Student: Which surface of the target does this minibinder cover? The target is a GNAT acetyltransferase domain-containing protein from unclassified Roseateles.

Its sequence is: MRGVEMVIPIAAAGQGPVWTVRRALPSDAEQIAAHACYREEDAARRAGYAEWVRPRIGSRRYIGFFAMHEGRVIGGAGVVLLDWGPTRANPAGQMGRVANVLTDAALRGRGIATDLVARAMAACEALGVREFNLGATPEGKGLYRSLGFVEYPAEMRRRVTAAP

The 80-residue starting binder is: QNPEAVLAFLREDLQAVKDYKGDKEANAEFLKNLKKELKEVYKKNKLSKKEKKMYEEIKKDYEEFLKENPSAAKKIKKLL

The two are predicted to dock like this:
Amino acid sequence: MRGVEMVIPIAAAGQGPVWTVRRALPSDAEQIAAHACYREEDAARRAGYAEWVRPRIGSRRYIGFFAMHEGRVIGGAGVVLLDWGPTRANPAGQMGRVANVLTDAALRGRGIATDLVARAMAACEALGVREFNLGATPEGKGLYRSLGFVEYPAEMRRRVTAAP
Amino acid sequence: QNPEAVLAFLREDLQAVKDYKGDKEANAEFLKNLKKELKEVYKKNKLSKKEKKMYEEIKKDYEEFLKENPSAAKKIKKLL
Repeated sequence: MRGVEMVIPIAAAGQGPVWTVRRALPSDAEQIAAHACYREEDAARRAGYAEWVRPRIGSRRYIGFFAMHEGRVIGGAGVVLLDWGPTRANPAGQMGRVANVLTDAALRGRGIATDLVARAMAACEALGVREFNLGATPEGKGLYRSLGFVEYPAEMRRRVTAAP
Repeated sequence: QNPEAVLAFLREDLQAVKDYKGDKEANAEFLKNLKKELKEVYKKNKLSKKEKKMYEEIKKDYEEFLKENPSAAKKIKKLL
């Protein structure tokens, strides 16, 4: 053990080095955009994403958290609140789309992403959101199962060729 | 909706804005909606004694924050 203490008070993995967690604010829109468009080939889309997310943070249609270490953002996660329409199981009709989950590569496997997603979902649940979805890579499925996600094989996807 | 959970969430939100070291005006919409949700949780629920204490503490902290940050307070009024 490298002598680190858990700074996070919740039931995160607890084995990592000290990190703290803070809420994403509208003033963090650019940082969120950096996570959403983390590949250099996507860098040109960052400004548009920041403009899109900023008012949604302010209006609570995007709820996000960052993991912090020594003043630096080392990970993030968020939930986009979507008007999905009422159903019997979800009468309020809101869907929480988990998005922008990213952890510094050198710090993965320590429970940071699990902690951030759990906090973002708990915040949304406090606001009445009862249903969440996401797209998971095969490598990420274990993390999301530990948070109560189940595979939903009825979901289908069609992409339409971009309009001229 | 659990009023205690909502109030804890709103308290965390206010703390995040208070801790932000940059221009507080950048978070005016967030603050406006925080106040709106604080009022709604009070209006829509029969708060327990603990929850009412939480509500009053958050309301007091919010009002103190606005006094200490008049430019943010002014921008929030423009959004109303």

Tutor: Two binder helices lie across target residues R23 to S27 and I57 to R60, and reach the target helix bearing A123 and A126. All structures and binding effects here come from computation, not experiment.

Student: Does the D13W, E37Y variant hold the target more tightly?

Tutor: Seemingly not; its predicted grip loosens greatly. Binder D13, on helix 1, forms salt bridges with target R23 and R60, and binder E37, on helix 2, also pairs with R60. With aromatics replacing both acids, no reliable bound arrangement emerges, plausibly because the charge pairing is gone.

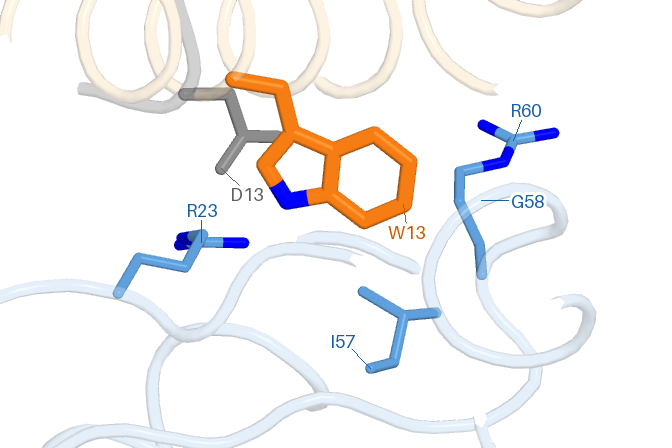
D13W beside target R23, I57, G58 and R60, with the old side chain gray, the new one orange and target residues blue. Each close-up shows one of several predicted models, with close polar atoms joined by dashes; the text goes by what most predictions agree on, which may be fewer bonds.

Student: Does A16I reduce affinity?

Tutor: Yes, predicted affinity falls sharply. On helix 1, alanine rests against target L25, and isoleucine reaches target R23 too. Despite the added contact, it may be too bulky here.

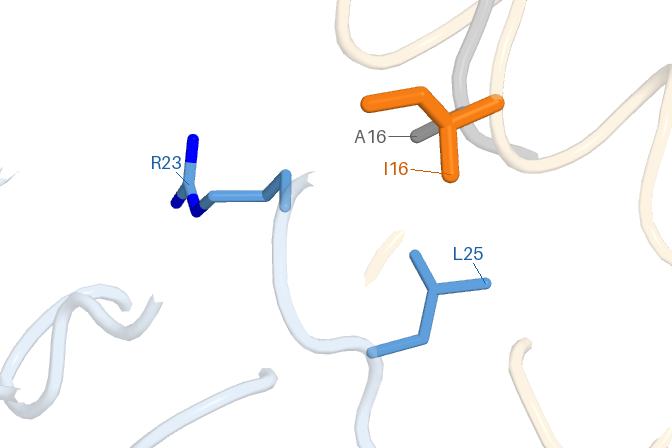
A16I with target R23 and L25.

Student: Would D13W alone bind weaker or stronger than the start?

Tutor: Much weaker, the predictions say, with no dependable placement on the target. This mutation suffices to do the damage, probably because a large neutral ring cannot replace the salt bridges to target R23 and R60.

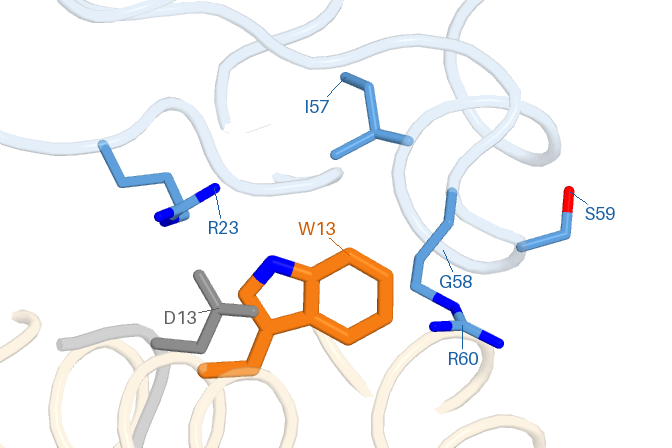
D13W with target R23 and I57 to R60.

Student: Does A16D tighten the hold?

Tutor: Seemingly not; the modelled hold is far looser, and the binder finds no convincing position. Alanine's neighbour, target L25, is hydrophobic, and burying a charge against it is presumably costly.

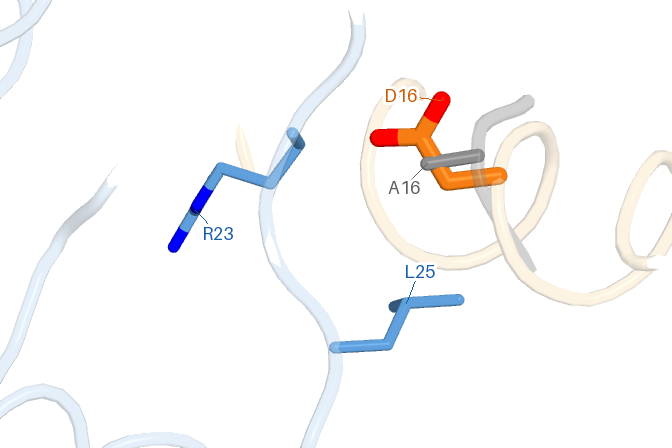
A16D with target R23 and L25.

Student: Does V17A reduce affinity?

Tutor: No, computed affinity seems steady. Both side chains only graze target L25 from helix 1, so trimming valine probably sacrifices little. The start remains the current lead.

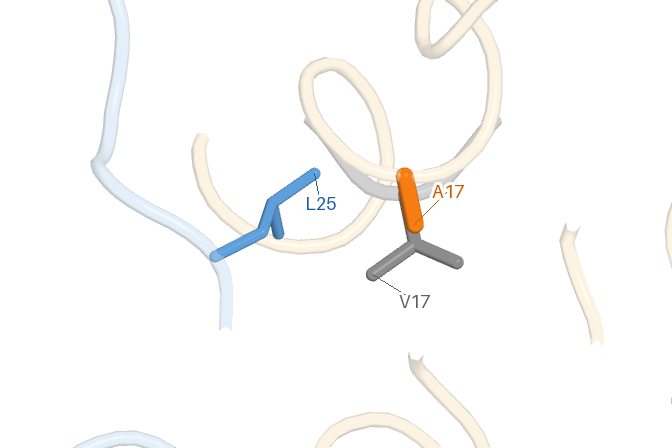
V17A with target L25.

Student: Would A26E bind weaker or stronger than the current lead?

Tutor: Stronger, by prediction, so it is carried forward. On helix 2, alanine and glutamate alike only skim target P26 and S27, so the contacts don't explain the gain.

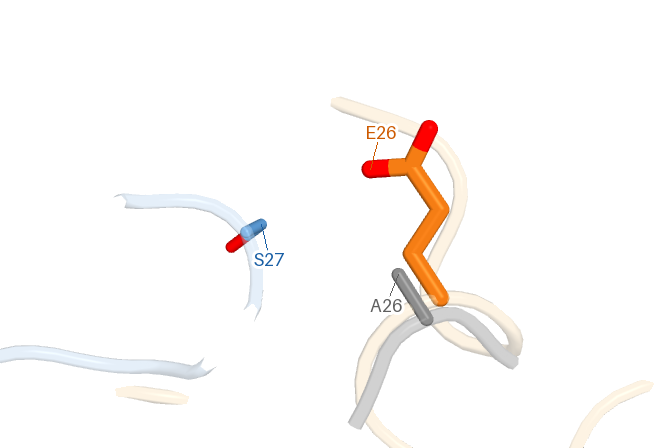
A26E with target S27.

Student: Does adding F30Y give a tighter grip?

Tutor: Apparently not; the predicted grip is far weaker. From helix 2, phenylalanine nestles against target L25, P26, I57 and G58. Tyrosine keeps these and adds target R60, but binder F9 leaves target A122 and A126 for other partners. The hydroxyl may fit poorly enough to disturb helix 1.

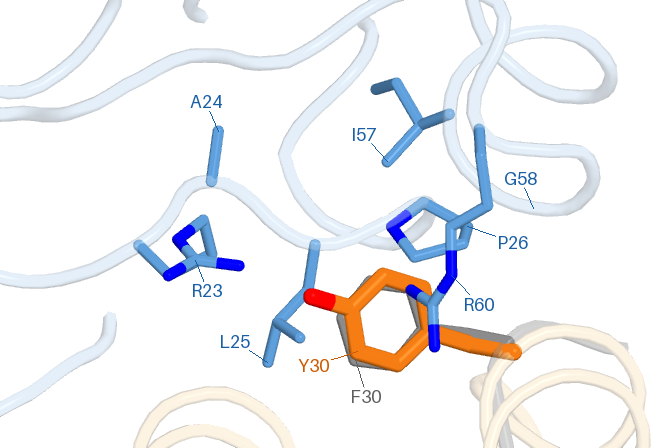
F30Y with target R23 to P26, I57, G58 and R60.

Student: Does A8W lower affinity?

Tutor: Yes, modelled affinity drops steeply. This helix 1 alanine has no lasting target contact. Tryptophan reaches target G3 and the binder shifts, with its V6 and F9 losing target A126. The new contact seems to come at the expense of better ones.

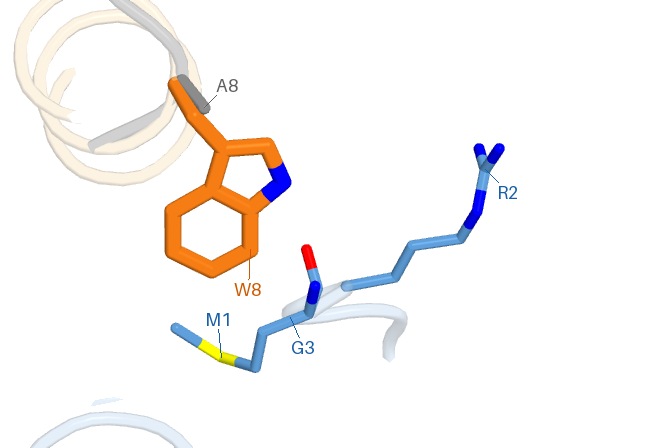
A8W with target M1, R2 and G3, the old binder overlaid on the new pose.

Student: Would N27A bind weaker or stronger?

Tutor: Much weaker, as computed. Binder N27, on helix 2, lies against target L25 and hydrogen-bonds to target S27, including its backbone. Alanine keeps none of this, which likely removes an anchor.

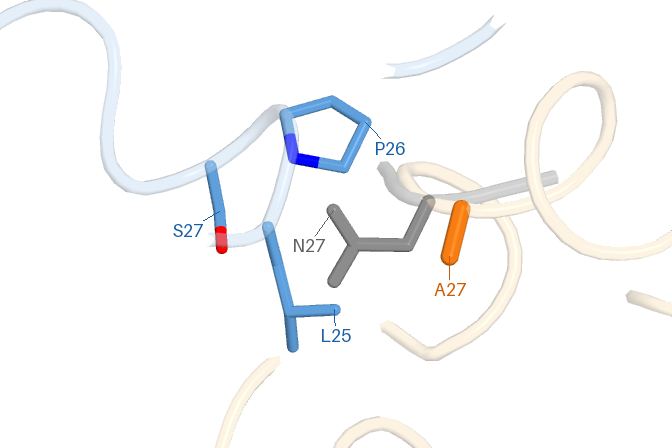
N27A with target L25, P26 and S27.

Student: Does the F30G variant hold on more tightly?

Tutor: Seemingly not; its expected grip slackens greatly. The ring's broad contact dwindles to a brush with target P26 and G58, and the binder moves, pulling its V6 and F9 off target A126. Glycine probably leaves a hollow and may also destabilize the helix.

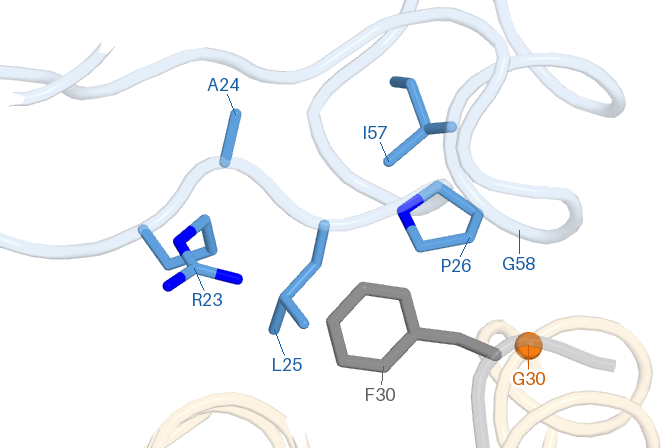
F30G with target R23 to P26, I57 and G58.

Student: Does Q1M reduce affinity?

Tutor: No, predicted affinity increases, and Q1M joins A26E in the current lead. Either residue at the binder's N-terminus hardly meets target A126. The benefit may be indirect: binder N2 gains a backbone-to-backbone hydrogen bond with A126, and binder E26 settles against target S27.

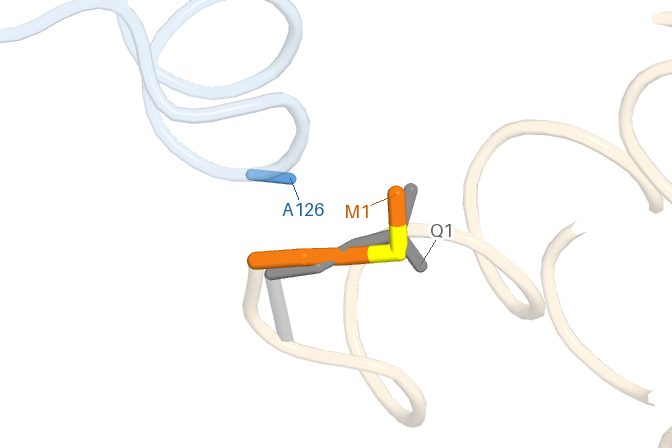
Q1M with target A126.

Student: Would N27L bind weaker or stronger than this lead?

Tutor: Far weaker, according to the predictions. Leucine preserves contact with target L25 and P26 but loses the hydrogen bonds to target S27, and binder N2 loses its backbone bond too. Together with N27A, this suggests that asparagine's polar amide matters beyond filling space.

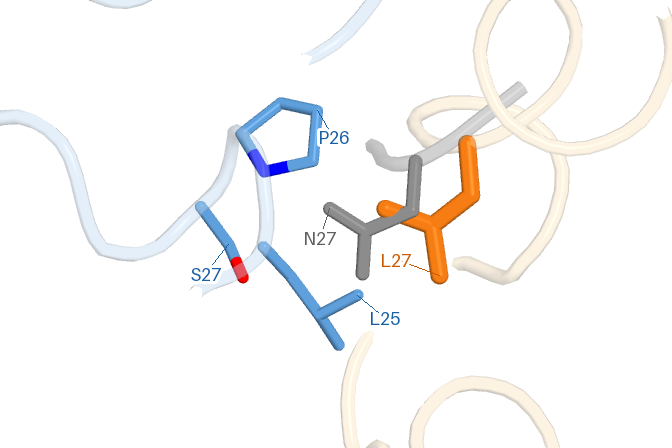
N27L with target L25, P26 and S27.

Student: Do V6F and V17R together tighten the hold?

Tutor: Seemingly not; the computed hold is far looser, with no trustworthy bound structure. On helix 1, V6 normally meets target A126 and L127, and V17 now meets target L25. A bulky ring or a charge could upset these nonpolar contacts, but the effects can't be separated.

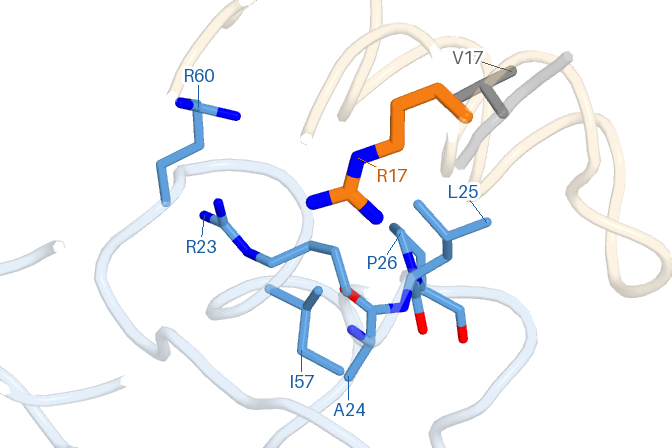
V17R with target R23 to P26, I57 and R60, the variant overlaid on the earlier design's pose.

Student: Does N2I with A16T reduce affinity?

Tutor: No, modelled affinity rises, and both are kept. In the binder's N-terminal loop, I2 retains the backbone bond to target A126 and also rests against that residue. Binder T16 extends alanine's contact with target L25 to R22 and R23. Smaller than isoleucine and uncharged, unlike aspartate, threonine may fit better there, though neither mutation can be credited alone.

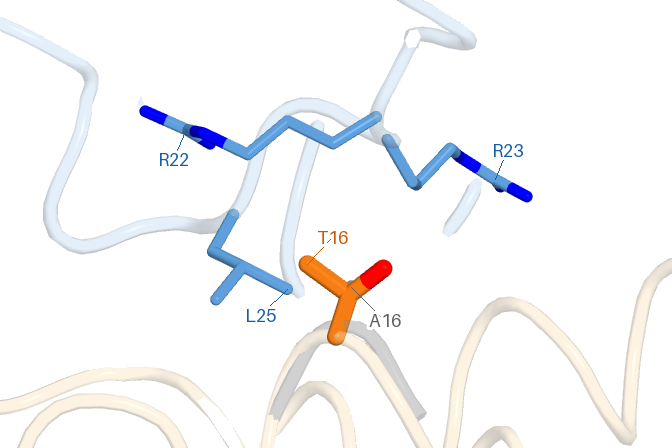
A16T with target R22, R23 and L25.

Student: Would M1D with I2N bind weaker or stronger?

Tutor: Weaker is the prediction. Binder D1 trades methionine's glancing contacts for a salt bridge with target R130, while binder N2 loses isoleucine's packing and backbone bond with target A126. An exposed salt bridge may not repay that loss.

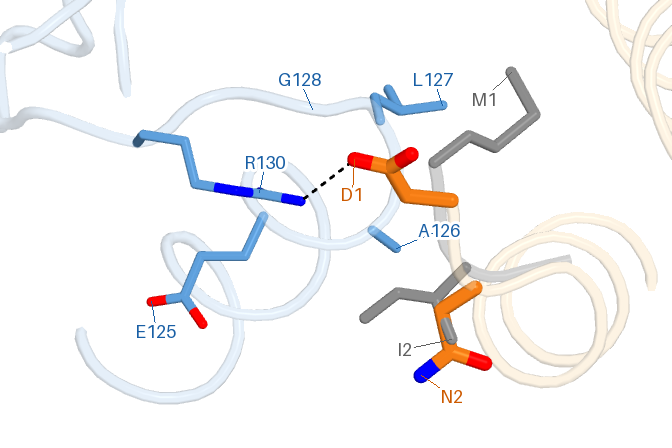
M1D and I2N with target E125 to G128 and R130.

Student: Does the V6M variant grip more tightly?

Tutor: Seemingly not; its predicted grip loosens. Methionine touches target A126 and L127 just as valine does, so the contacts offer no clear reason. Its longer, more flexible chain may fit less neatly.

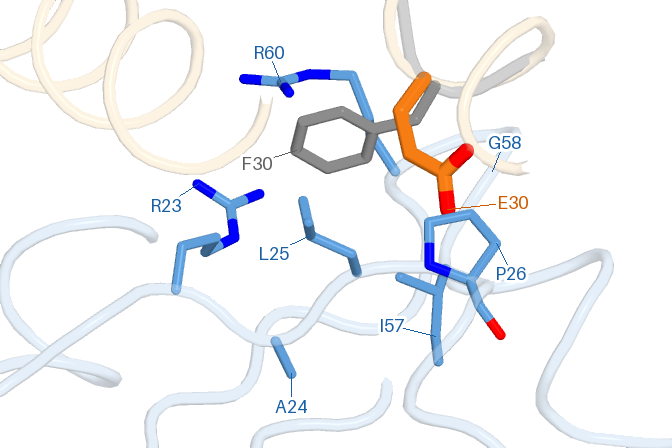
V6M with target A126 and L127.

Student: Does F30E with E37Y lower affinity?

Tutor: Yes, predicted affinity falls steeply, and no credible binding position remains. In the current lead, F30 sits among target R23, L25, P26, I57 and R60, and E37 pairs with that same R60. Losing both the ring and the salt bridge is the likely cause, in unknown shares.

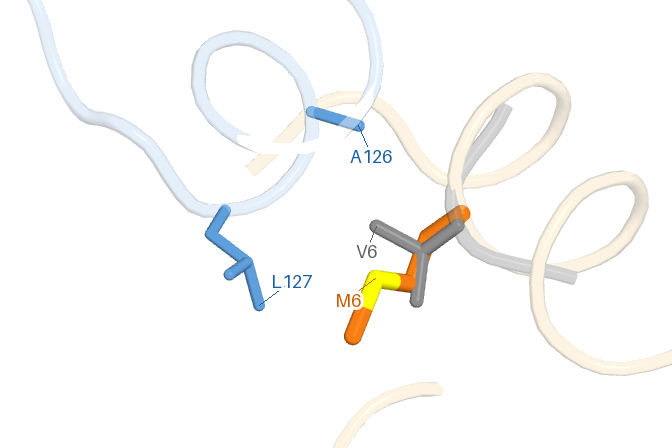
F30E with target R23 to P26, I57, G58 and R60, the variant overlaid on the earlier design's pose.

Student: Which design ranks best overall?

Tutor: The one carrying Q1M, N2I, A16T and A26E. It is predicted to bind far better than the start, with a confidently modelled interface.

Its sequence is: MIPEAVLAFLREDLQTVKDYKGDKEENAEFLKNLKKELKEVYKKNKLSKKEKKMYEEIKKDYEEFLKENPSAAKKIKKLL

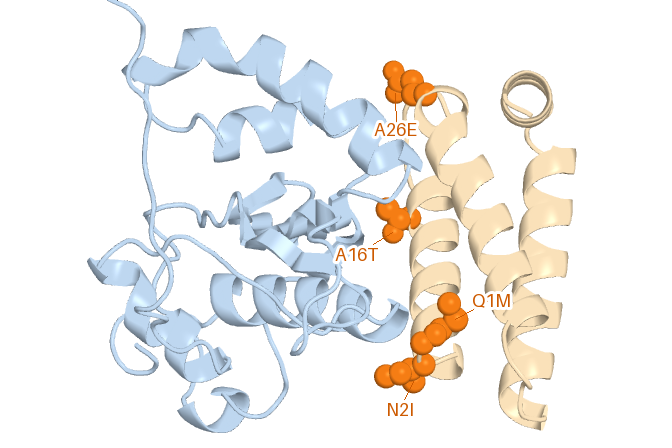
The final complex, with the target pale blue, the binder pale orange and side chains that differ from the start as orange spheres.

Student: What does this target want from a binder?

Tutor: The predictions favor phenylalanine at binder position 30, against target L25, P26 and I57, and asparagine at 27, hydrogen-bonded to target S27. They favor acids facing target R23 and R60, with firmer evidence for binder D13 than for E37, which never changes alone. Along the target helix ending near A126 and L127, the best design uses nonpolar I2, V6 and F9. Binder position 16 seems to suit a small, uncharged residue, while M1 and E26 help for less obvious reasons.

They disfavor tryptophan at binder positions 8 and 13, larger side chains at 6, bulk or negative charge at 16, losing the amide at 27, and removing or hydroxylating the ring at 30.